A methionine on one of the target's helices lies at the center of this site, next to an aspartate and near several arginines. The target is a peptidase M15A C-terminal domain-containing protein, possibly a single domain of it, and the binder is a nanobody, numbered sequentially rather than by an antibody scheme. All structures and effects on binding are computed, and only experiments could confirm them.

Target sequence: MHYTEARWSGKWPNFTPKEIACKCCGEIVVDEEGMDALQRLRDMWGEPLVINSGHRCFRHNKEVGGVAHSQHLTLAFDVRMPKERHEAFIKLARKCGFRGIGHWDYENFVHLDMGPEREW

Starting nanobody: QVQLQESGGGLVQAGGSLRLSCAASGSISSIYLAGWYRQAPGKEREFVAAIFRNGKTYYADSVKGRFTISRDNAKNTVYLQMNSLKPEDTAVYYCAVQTAANRKKSYWGQGTQVTVSS

Here is the predicted structure of the unmutated complex.
């Protein structure tokens, strides 16, 4: 999917393509439903979100130990978030449309995706 | 620069009602998003309600059906009607606004205390 800078910033002004690109190769995969949910979450959270990881290409996903069906192979978001704020953040993330939420074993981030409804 | 003035907080008995107002002034374009948030002592600030420029609203589960967010675009003012108040609603309530001209910046009010006695 090709997005001009104007089209991207018109839809998702708080994020850049670079922020969601694969860290190893710069590949960008856009899921508009996921990006809309992320922008809504940023809007309603009211504070900047730091995206630790977005899309992972197949090679990078394998290198970091990602599972074969990782939602990062399309688009998921690991958002920097201290543990004490997880409960408030994930409640809002669900209202914004995220269905996959990983947080229990993480101390400093939350995983969000638009895949099957599940929490871990 | 945008200034937010919150009003309408106070002490009320359980089952009662309050109406919070958040008036935006200063260098204002139209409001894109307005929201209400609250923080009780010892807890993290939590989302209460939001209203977008297109009229879409969102509510925390704990207040849905009891609280109503609304806006008056001509006055650049946002309201939170709080009905059937419970002691658990006791908190400092904050207004936050994003303008259409700069959606990257959130302006926050100083907060207004709501206390619900049993």
């Amino acid at each position: 999917m090709h997005y001009t800078e104007a089209r991207w910033s018109g839809k998702w002004p708080n994020f850049t393509p670079k922020e969601i690109a694969c860290k190893c190769c710069g590949e960008i995969v856009v899921d508009e439903e996921g990006m809309d949910a992320l922008q809504r979450l940023r809007d309603m959270w009211g504070e900047p979100l730091v995206i630790n990881s977005g899309h992972r290409c197949f090679r990078h996903n394998k290198e970091v130990g990602g599972v074969a069906h990782s939602q990062h192979l399309t688009l998921a978001f690991d958002v920097r978030m201290p543990k004490e704020r997880h409960e408030a953040f994930i409640k809002l993330a669900r209202k914004c449309g995220f269905r996959g939420i990983g947080h229990w074993d993480y101390e400093n981030f939350v995983h969000l995706d638009m895949g099957p409804e599940r929490e871990w | 620069q945008v200034q937010l003035q919150e009003s309408g907080g106070g002490l009320v008995q359980a089952g009662g009602s309050l109406r919070l107002s958040c008036a935006a002034s200063g260098s204002i374009s139209s409001i894109y998003l307005a929201g209400w948030y609250r923080q009780a002592p010892g807890k993290e600030r939590e989302f209460v309600a939001a209203i977008f420029r297109n009229g879409k609203t969102y509510y925390a589960d704990s207040v849905k059906g009891r609280f109503t967010i609304s806006r008056d675009n001509a006055k650049n003012t946002v309201y939170l009607q709080m009905n059937s108040l419970k002691p658990e609603d006791t908190a400092v309530y904050y207004c936050a606004v994003q303008t259409a001209a700069n959606r990257k910046k959130s302006y926050w009010g100083q907060g207004t205390q709501v206390t619900v006695s049993s």

In the starting design, the target's Met44 is surrounded by the binder's Tyr37, Phe47, Phe52 and Tyr58. The neighboring Asp43 meets the binder's Leu33, Phe52, Gln98 and Arg103. Framework residues Glu44, Arg45 and Asp61 form salt bridges with the target's Arg85, Glu47 and Lys95, respectively. Each variant makes one substitution in the incumbent, the best design so far, and is compared with it.

L33P changes a CDR1 leucine that rests against the target's Asp43. By the model, this variant is far less likely to bind. No reliable pose emerges, so its contacts are unknown. Proline may be a poor match for the space leucine fills, and it also constrains the backbone.

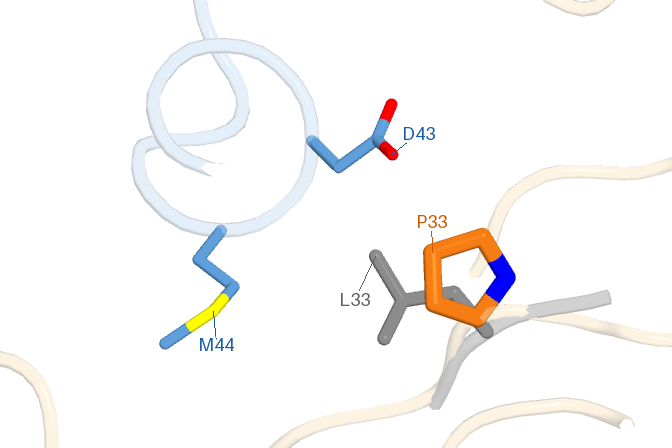
L33P, overlaid on the incumbent's pose near target Asp43 and Met44, with the old side chain gray, the new one orange and target residues blue. Dashes in these pictures mark polar contacts in a single prediction; the discussion ignores those that don't recur across predictions.

R103G removes a CDR3 side chain that lies against the target's Pro13 and forms a salt bridge with Asp43. The predicted chance of binding drops sharply, and the model cannot place the nanobody with confidence. Glycine can supply neither side-chain contact and may loosen the loop, and these effects cannot be separated here.

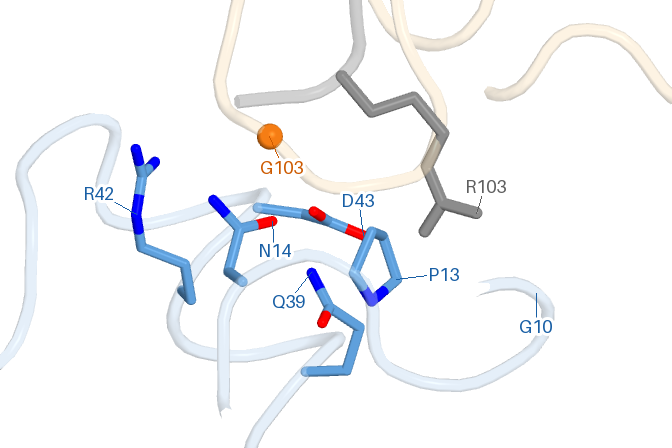
R103G, overlaid on the incumbent's pose, with target Pro13, Arg42 and Asp43 among the residues shown.

In CDR2, Y58T replaces a tyrosine that packs against the target's Arg40 and Met44. Binding becomes much less likely in the model, which finds no dependable pose. Threonine keeps a hydroxyl but is probably too short to cover the same surface.

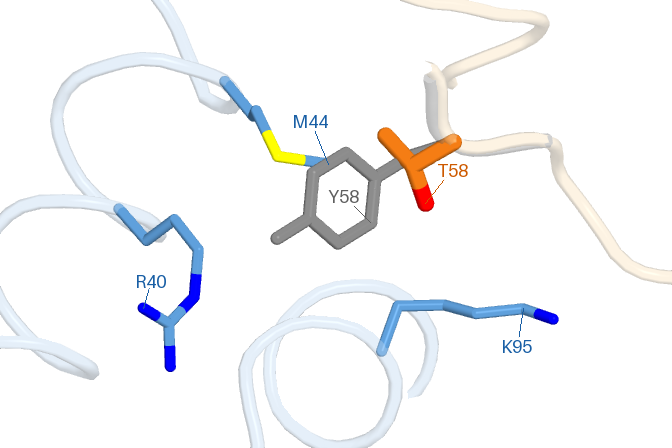
Y58T, overlaid on the incumbent's pose beside target Arg40, Met44 and Lys95.

Y58W puts a larger aromatic ring in place of the same tyrosine, against Arg40 and Met44. The model rates this variant as far less likely to bind, again leaving the pose uncertain. Aromatic character alone seems insufficient: the indole may be the wrong shape, and it lacks tyrosine's hydroxyl.

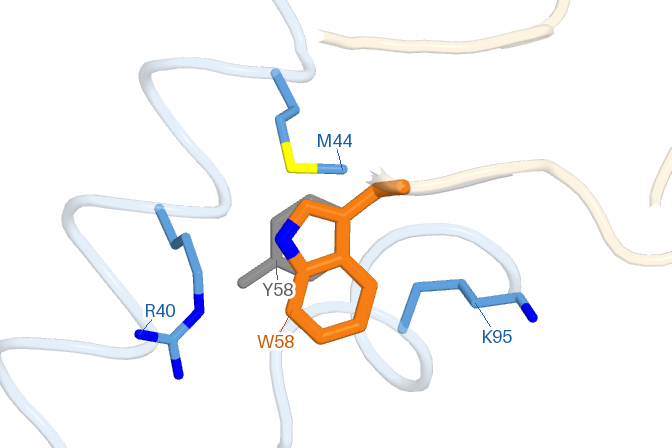
Y58W, overlaid on the incumbent's pose beside target Arg40, Met44 and Lys95.

Y58V offers that Arg40 and Met44 surface a small hydrophobic side chain instead of the tyrosine. The modelled likelihood of binding falls steeply, with no trustworthy arrangement to inspect. Like threonine, valine branches close to the backbone and probably lacks the necessary reach.

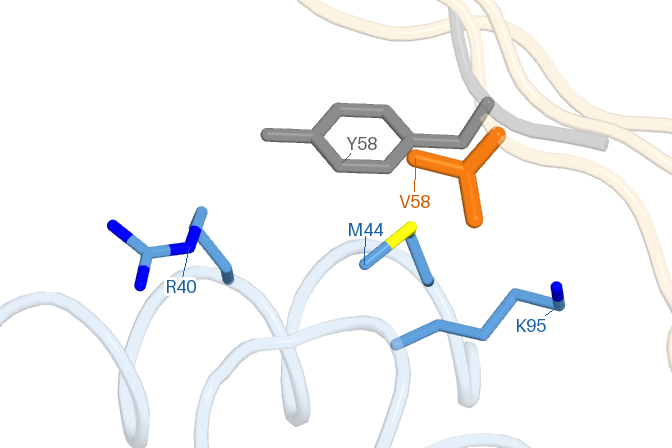
Y58V with target Arg40, Met44 and Lys95.

K104R alters a CDR3 lysine whose backbone hydrogen-bonds to the target's Arg42. By the model, the variant is about as likely to bind as the incumbent, which stays. Arginine preserves the backbone bond and adds a hydrogen bond to the backbone of the target's Pro13. The original contact does not require a particular side chain, which may explain the tolerance.

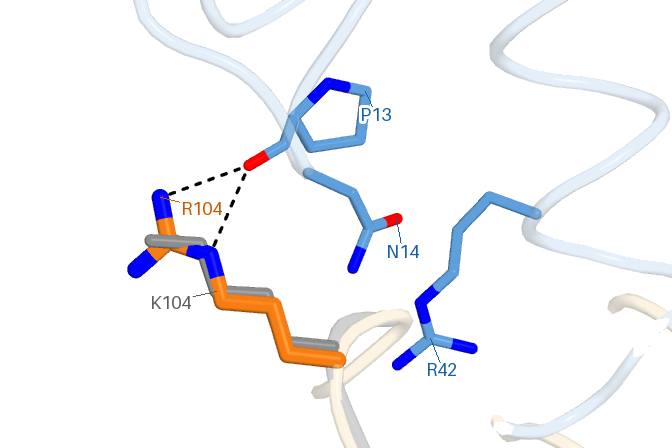
K104R with target Pro13, Asn14 and Arg42.

F52N exchanges a CDR2 phenylalanine, in contact with the target's Asp43 and Met44, for a small polar residue. This design is predicted to be much less likely to bind, and its position on the target is unresolved. Asparagine probably cannot replace the broad nonpolar face that the ring presents to the methionine.

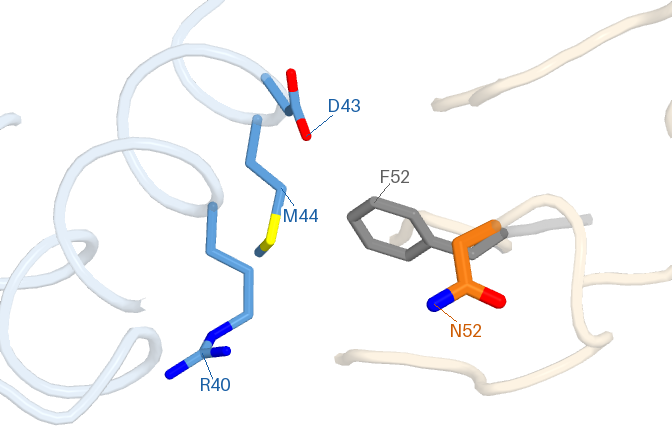
F52N, overlaid on the incumbent's pose near target Arg40, Asp43 and Met44.

S106H replaces a CDR3 serine that hydrogen-bonds to the backbone of the target's Gly46. The model finds the variant far more likely to bind, and it becomes the incumbent. Histidine hydrogen-bonds to the backbone of Asp43 and packs against both Asp43 and Gly46. Elsewhere, the binder's Ala50 now touches Met44, and its Gln98 shifts its hydrogen bond from the backbone of Asp43 to the side chain. The ring plausibly helps by covering the end of the helix, where glycine leaves room, while still offering a polar partner.

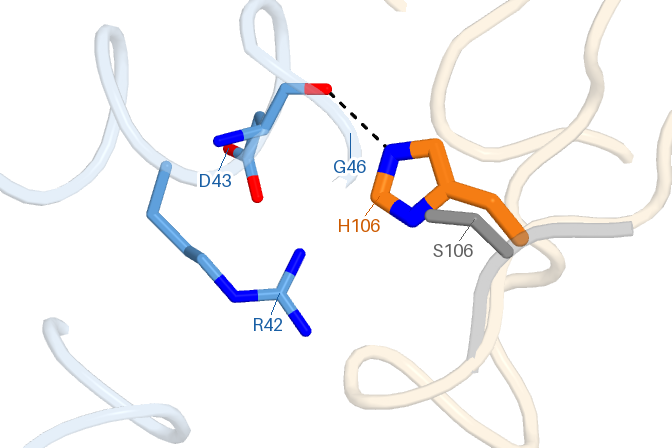
S106H with target Arg42, Asp43 and Gly46.

With His106 in place, K104R again changes the lysine whose backbone bonds to the target's Arg42. The computed likelihood of binding is essentially unchanged, and the incumbent is retained. Arginine makes only the same backbone bond, consistent with the two basic residues being interchangeable here.

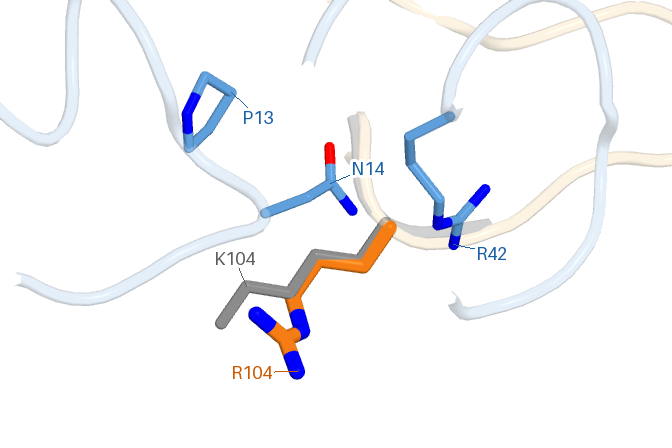
K104R in the His106 design, with target Pro13, Asn14 and Arg42.

L33Y introduces an aromatic ring where the binder's leucine touches the target's Asp43. Binding is much less likely by the model, and no convincing pose is obtained. Tyrosine could in principle hydrogen-bond to an aspartate, but its bulk may not fit the space.

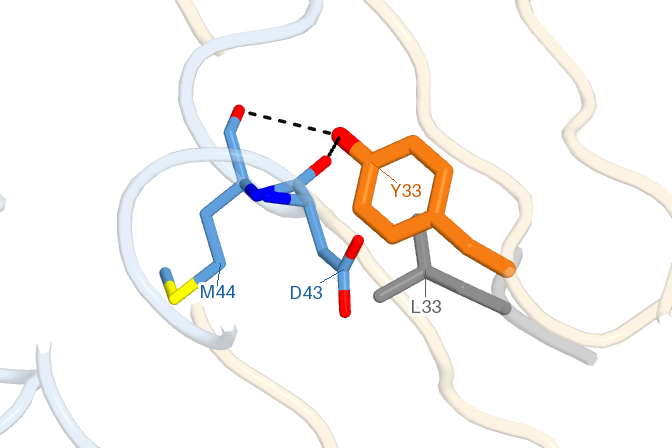
L33Y with target Asp43 and Met44.

Y58L replaces the CDR2 tyrosine, which in this incumbent hydrogen-bonds to the target's Arg40 as well as packing against Arg40 and Met44. The model makes this variant far less likely to bind. Leucine still touches Met44 but loses Arg40 altogether. The binder's Phe52 also loses contact with Asp43, while its Gln98 gains packing there. Together with the threonine, tryptophan and valine results, this suggests that the position needs tyrosine's particular combination of length, flat ring and hydroxyl.

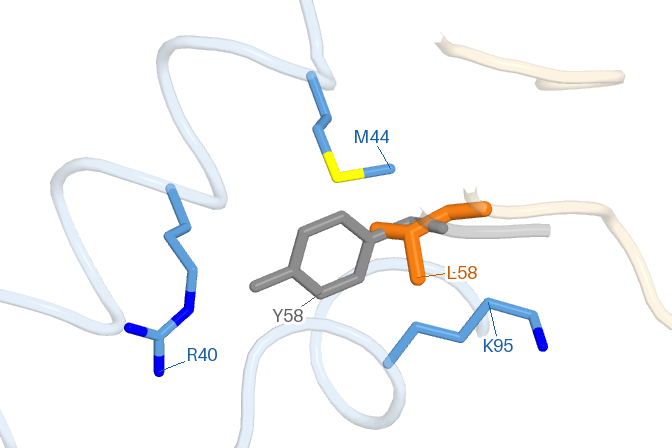
Y58L with target Arg40, Met44 and Lys95.

Q98K places a positive charge at a CDR3 position where glutamine hydrogen-bonds to the target's Asp43. The variant is more likely to bind, by the model, and takes over as the incumbent. Lysine forms a salt bridge with Asp43 and a hydrogen bond to the target's Asn14, although it also comes near the like-charged Arg42.

The rest of the loop adjusts. The binder's Arg103 gives up its salt bridge with Asp43 and hydrogen-bonds to the backbone of the target's Gly10. Its Lys104 trades the backbone bond to Arg42 for one to Asn14 and packs against Pro13. The gain may reflect both the new charge pair and this closer engagement of the target's Gly10 to Asn14 stretch.

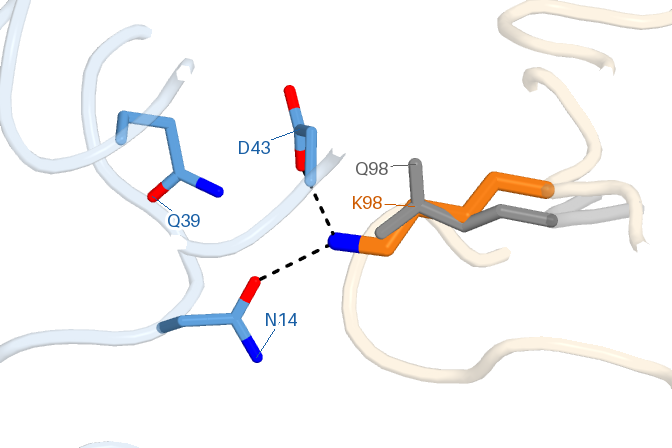
Q98K with target Asn14, Gln39 and Asp43.

L33W, made in the design carrying Lys98 and His106, puts the largest aromatic side chain in place of the leucine beside the target's Asp43. Its predicted chance of binding is far lower, and the model settles on no credible pose. As with tyrosine, crowding is a plausible cause.

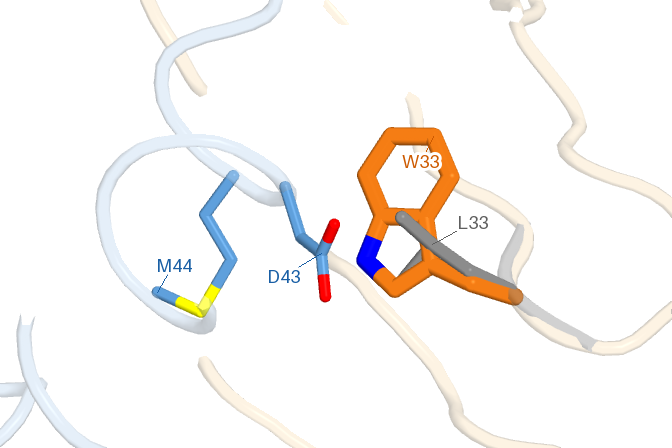
L33W, overlaid on the incumbent's pose near target Asp43 and Met44.

K104R now acts on a lysine that rests against the target's Pro13 and bonds to Asn14 through its backbone. The model judges binding neither more nor less likely to any clear degree, so lysine stays. Arginine keeps both contacts and adds a hydrogen bond to the backbone of Pro13. That extra bond again brings no evident benefit, and the contacts do not show why.

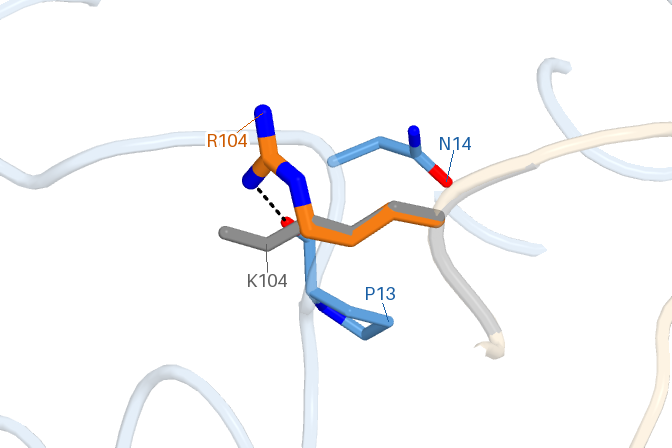
K104R in the Lys98 and His106 design, with target Pro13 and Asn14.

L33R brings a positive charge to the position where leucine contacts the target's Asp43. By the model, the resulting nanobody is much less likely to bind, and it cannot be placed reliably. An opposite charge nearby is evidently not enough. Across proline, tyrosine, tryptophan and arginine, the simplest inference is that leucine's size and shape matter, either at the interface or in supporting the adjacent loops.

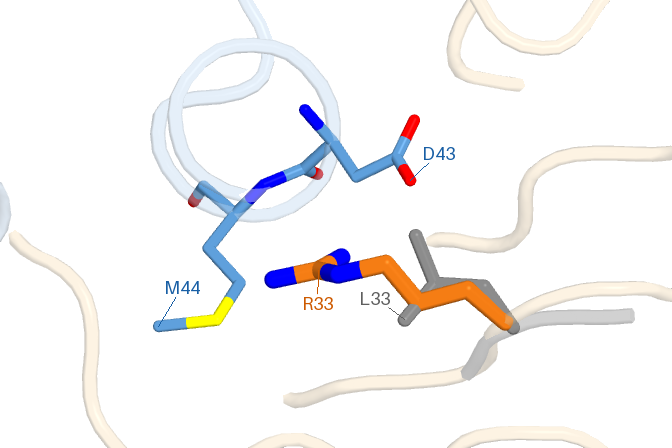
L33R, overlaid on the incumbent's pose near target Asp43 and Met44.

F52L keeps a hydrophobic side chain but removes the ring that lies against the target's Asp43 and Met44. This variant is less likely to bind in the model. Leucine makes no consistent contact with the target. Considered alongside asparagine, it suggests that hydrophobicity alone falls short and that the ring's reach is needed.

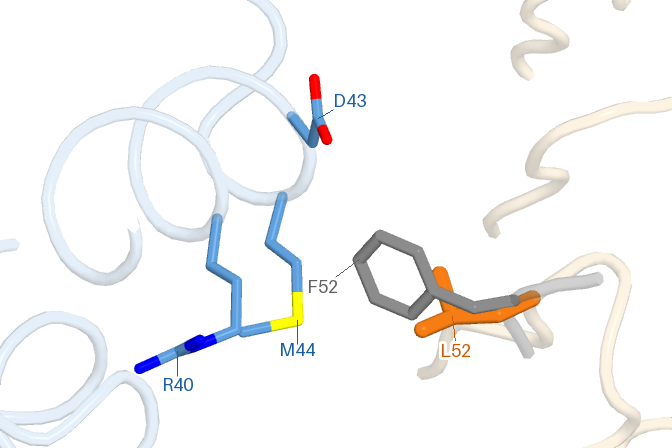
F52L with target Arg40, Asp43 and Met44.

K98Y replaces the lysine that pairs with the target's Asp43, hydrogen-bonds to Asn14 and sits near Arg42. The modelled chance of binding declines sharply. Tyrosine keeps a hydrogen bond to Asn14 and packs against Asp43, but the salt bridge is gone. The binder's Arg103 loses its bond to Gly10 and gains a backbone bond to Asn14, while Lys104 leaves Pro13 and Asn14 and returns to Arg42. Since lysine outperforms both glutamine and tyrosine, a charged partner for Asp43 appears to be worth the proximity to Arg42.

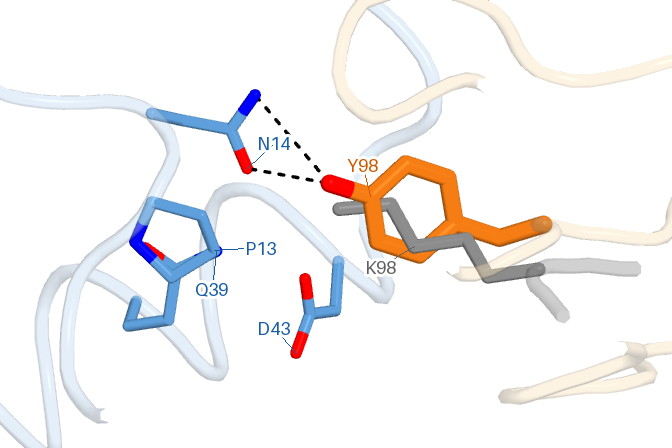
K98Y with target Pro13, Asn14, Gln39 and Asp43.

The best design overall carries S106H and Q98K. By the model, it is far more likely to bind than the starting nanobody, and its interface is predicted with confidence.

Final nanobody: QVQLQESGGGLVQAGGSLRLSCAASGSISSIYLAGWYRQAPGKEREFVAAIFRNGKTYYADSVKGRFTISRDNAKNTVYLQMNSLKPEDTAVYYCAVKTAANRKKHYWGQGTQVTVSS

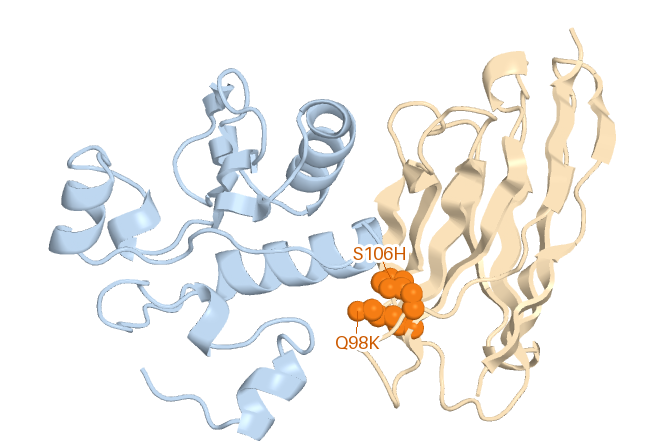
The final complex, with the target pale blue, the binder pale orange and the side chains that differ from the start as orange spheres.

The predictions favor a binder that surrounds the target's Met44 with aromatic rings and meets Asp43 with both packing and a positive charge. Around Met44, they favor phenylalanine at binder position 52 and tyrosine at 58, which in the final design also lies against the target's Lys95. The binder's Tyr37 and Phe47 complete this cluster, Tyr59 and Asp61 hold Lys95, and Trp108 covers Gly46, although none of these five is tested by substitution.

Around the target's Asp43, the preferred binder residues are leucine at 33, lysine at 98 and histidine at 106, which also packs against Gly46 and, in the final design, hydrogen-bonds to Arg42. Facing the target's Pro13, arginine is favored over glycine at 103, while lysine and arginine serve about equally at 104. The changes to avoid, according to the model, are proline or a larger residue at 33, loss of the ring at 52, smaller residues or tryptophan at 58, loss of the side chain at 103, and loss of the charge at 98.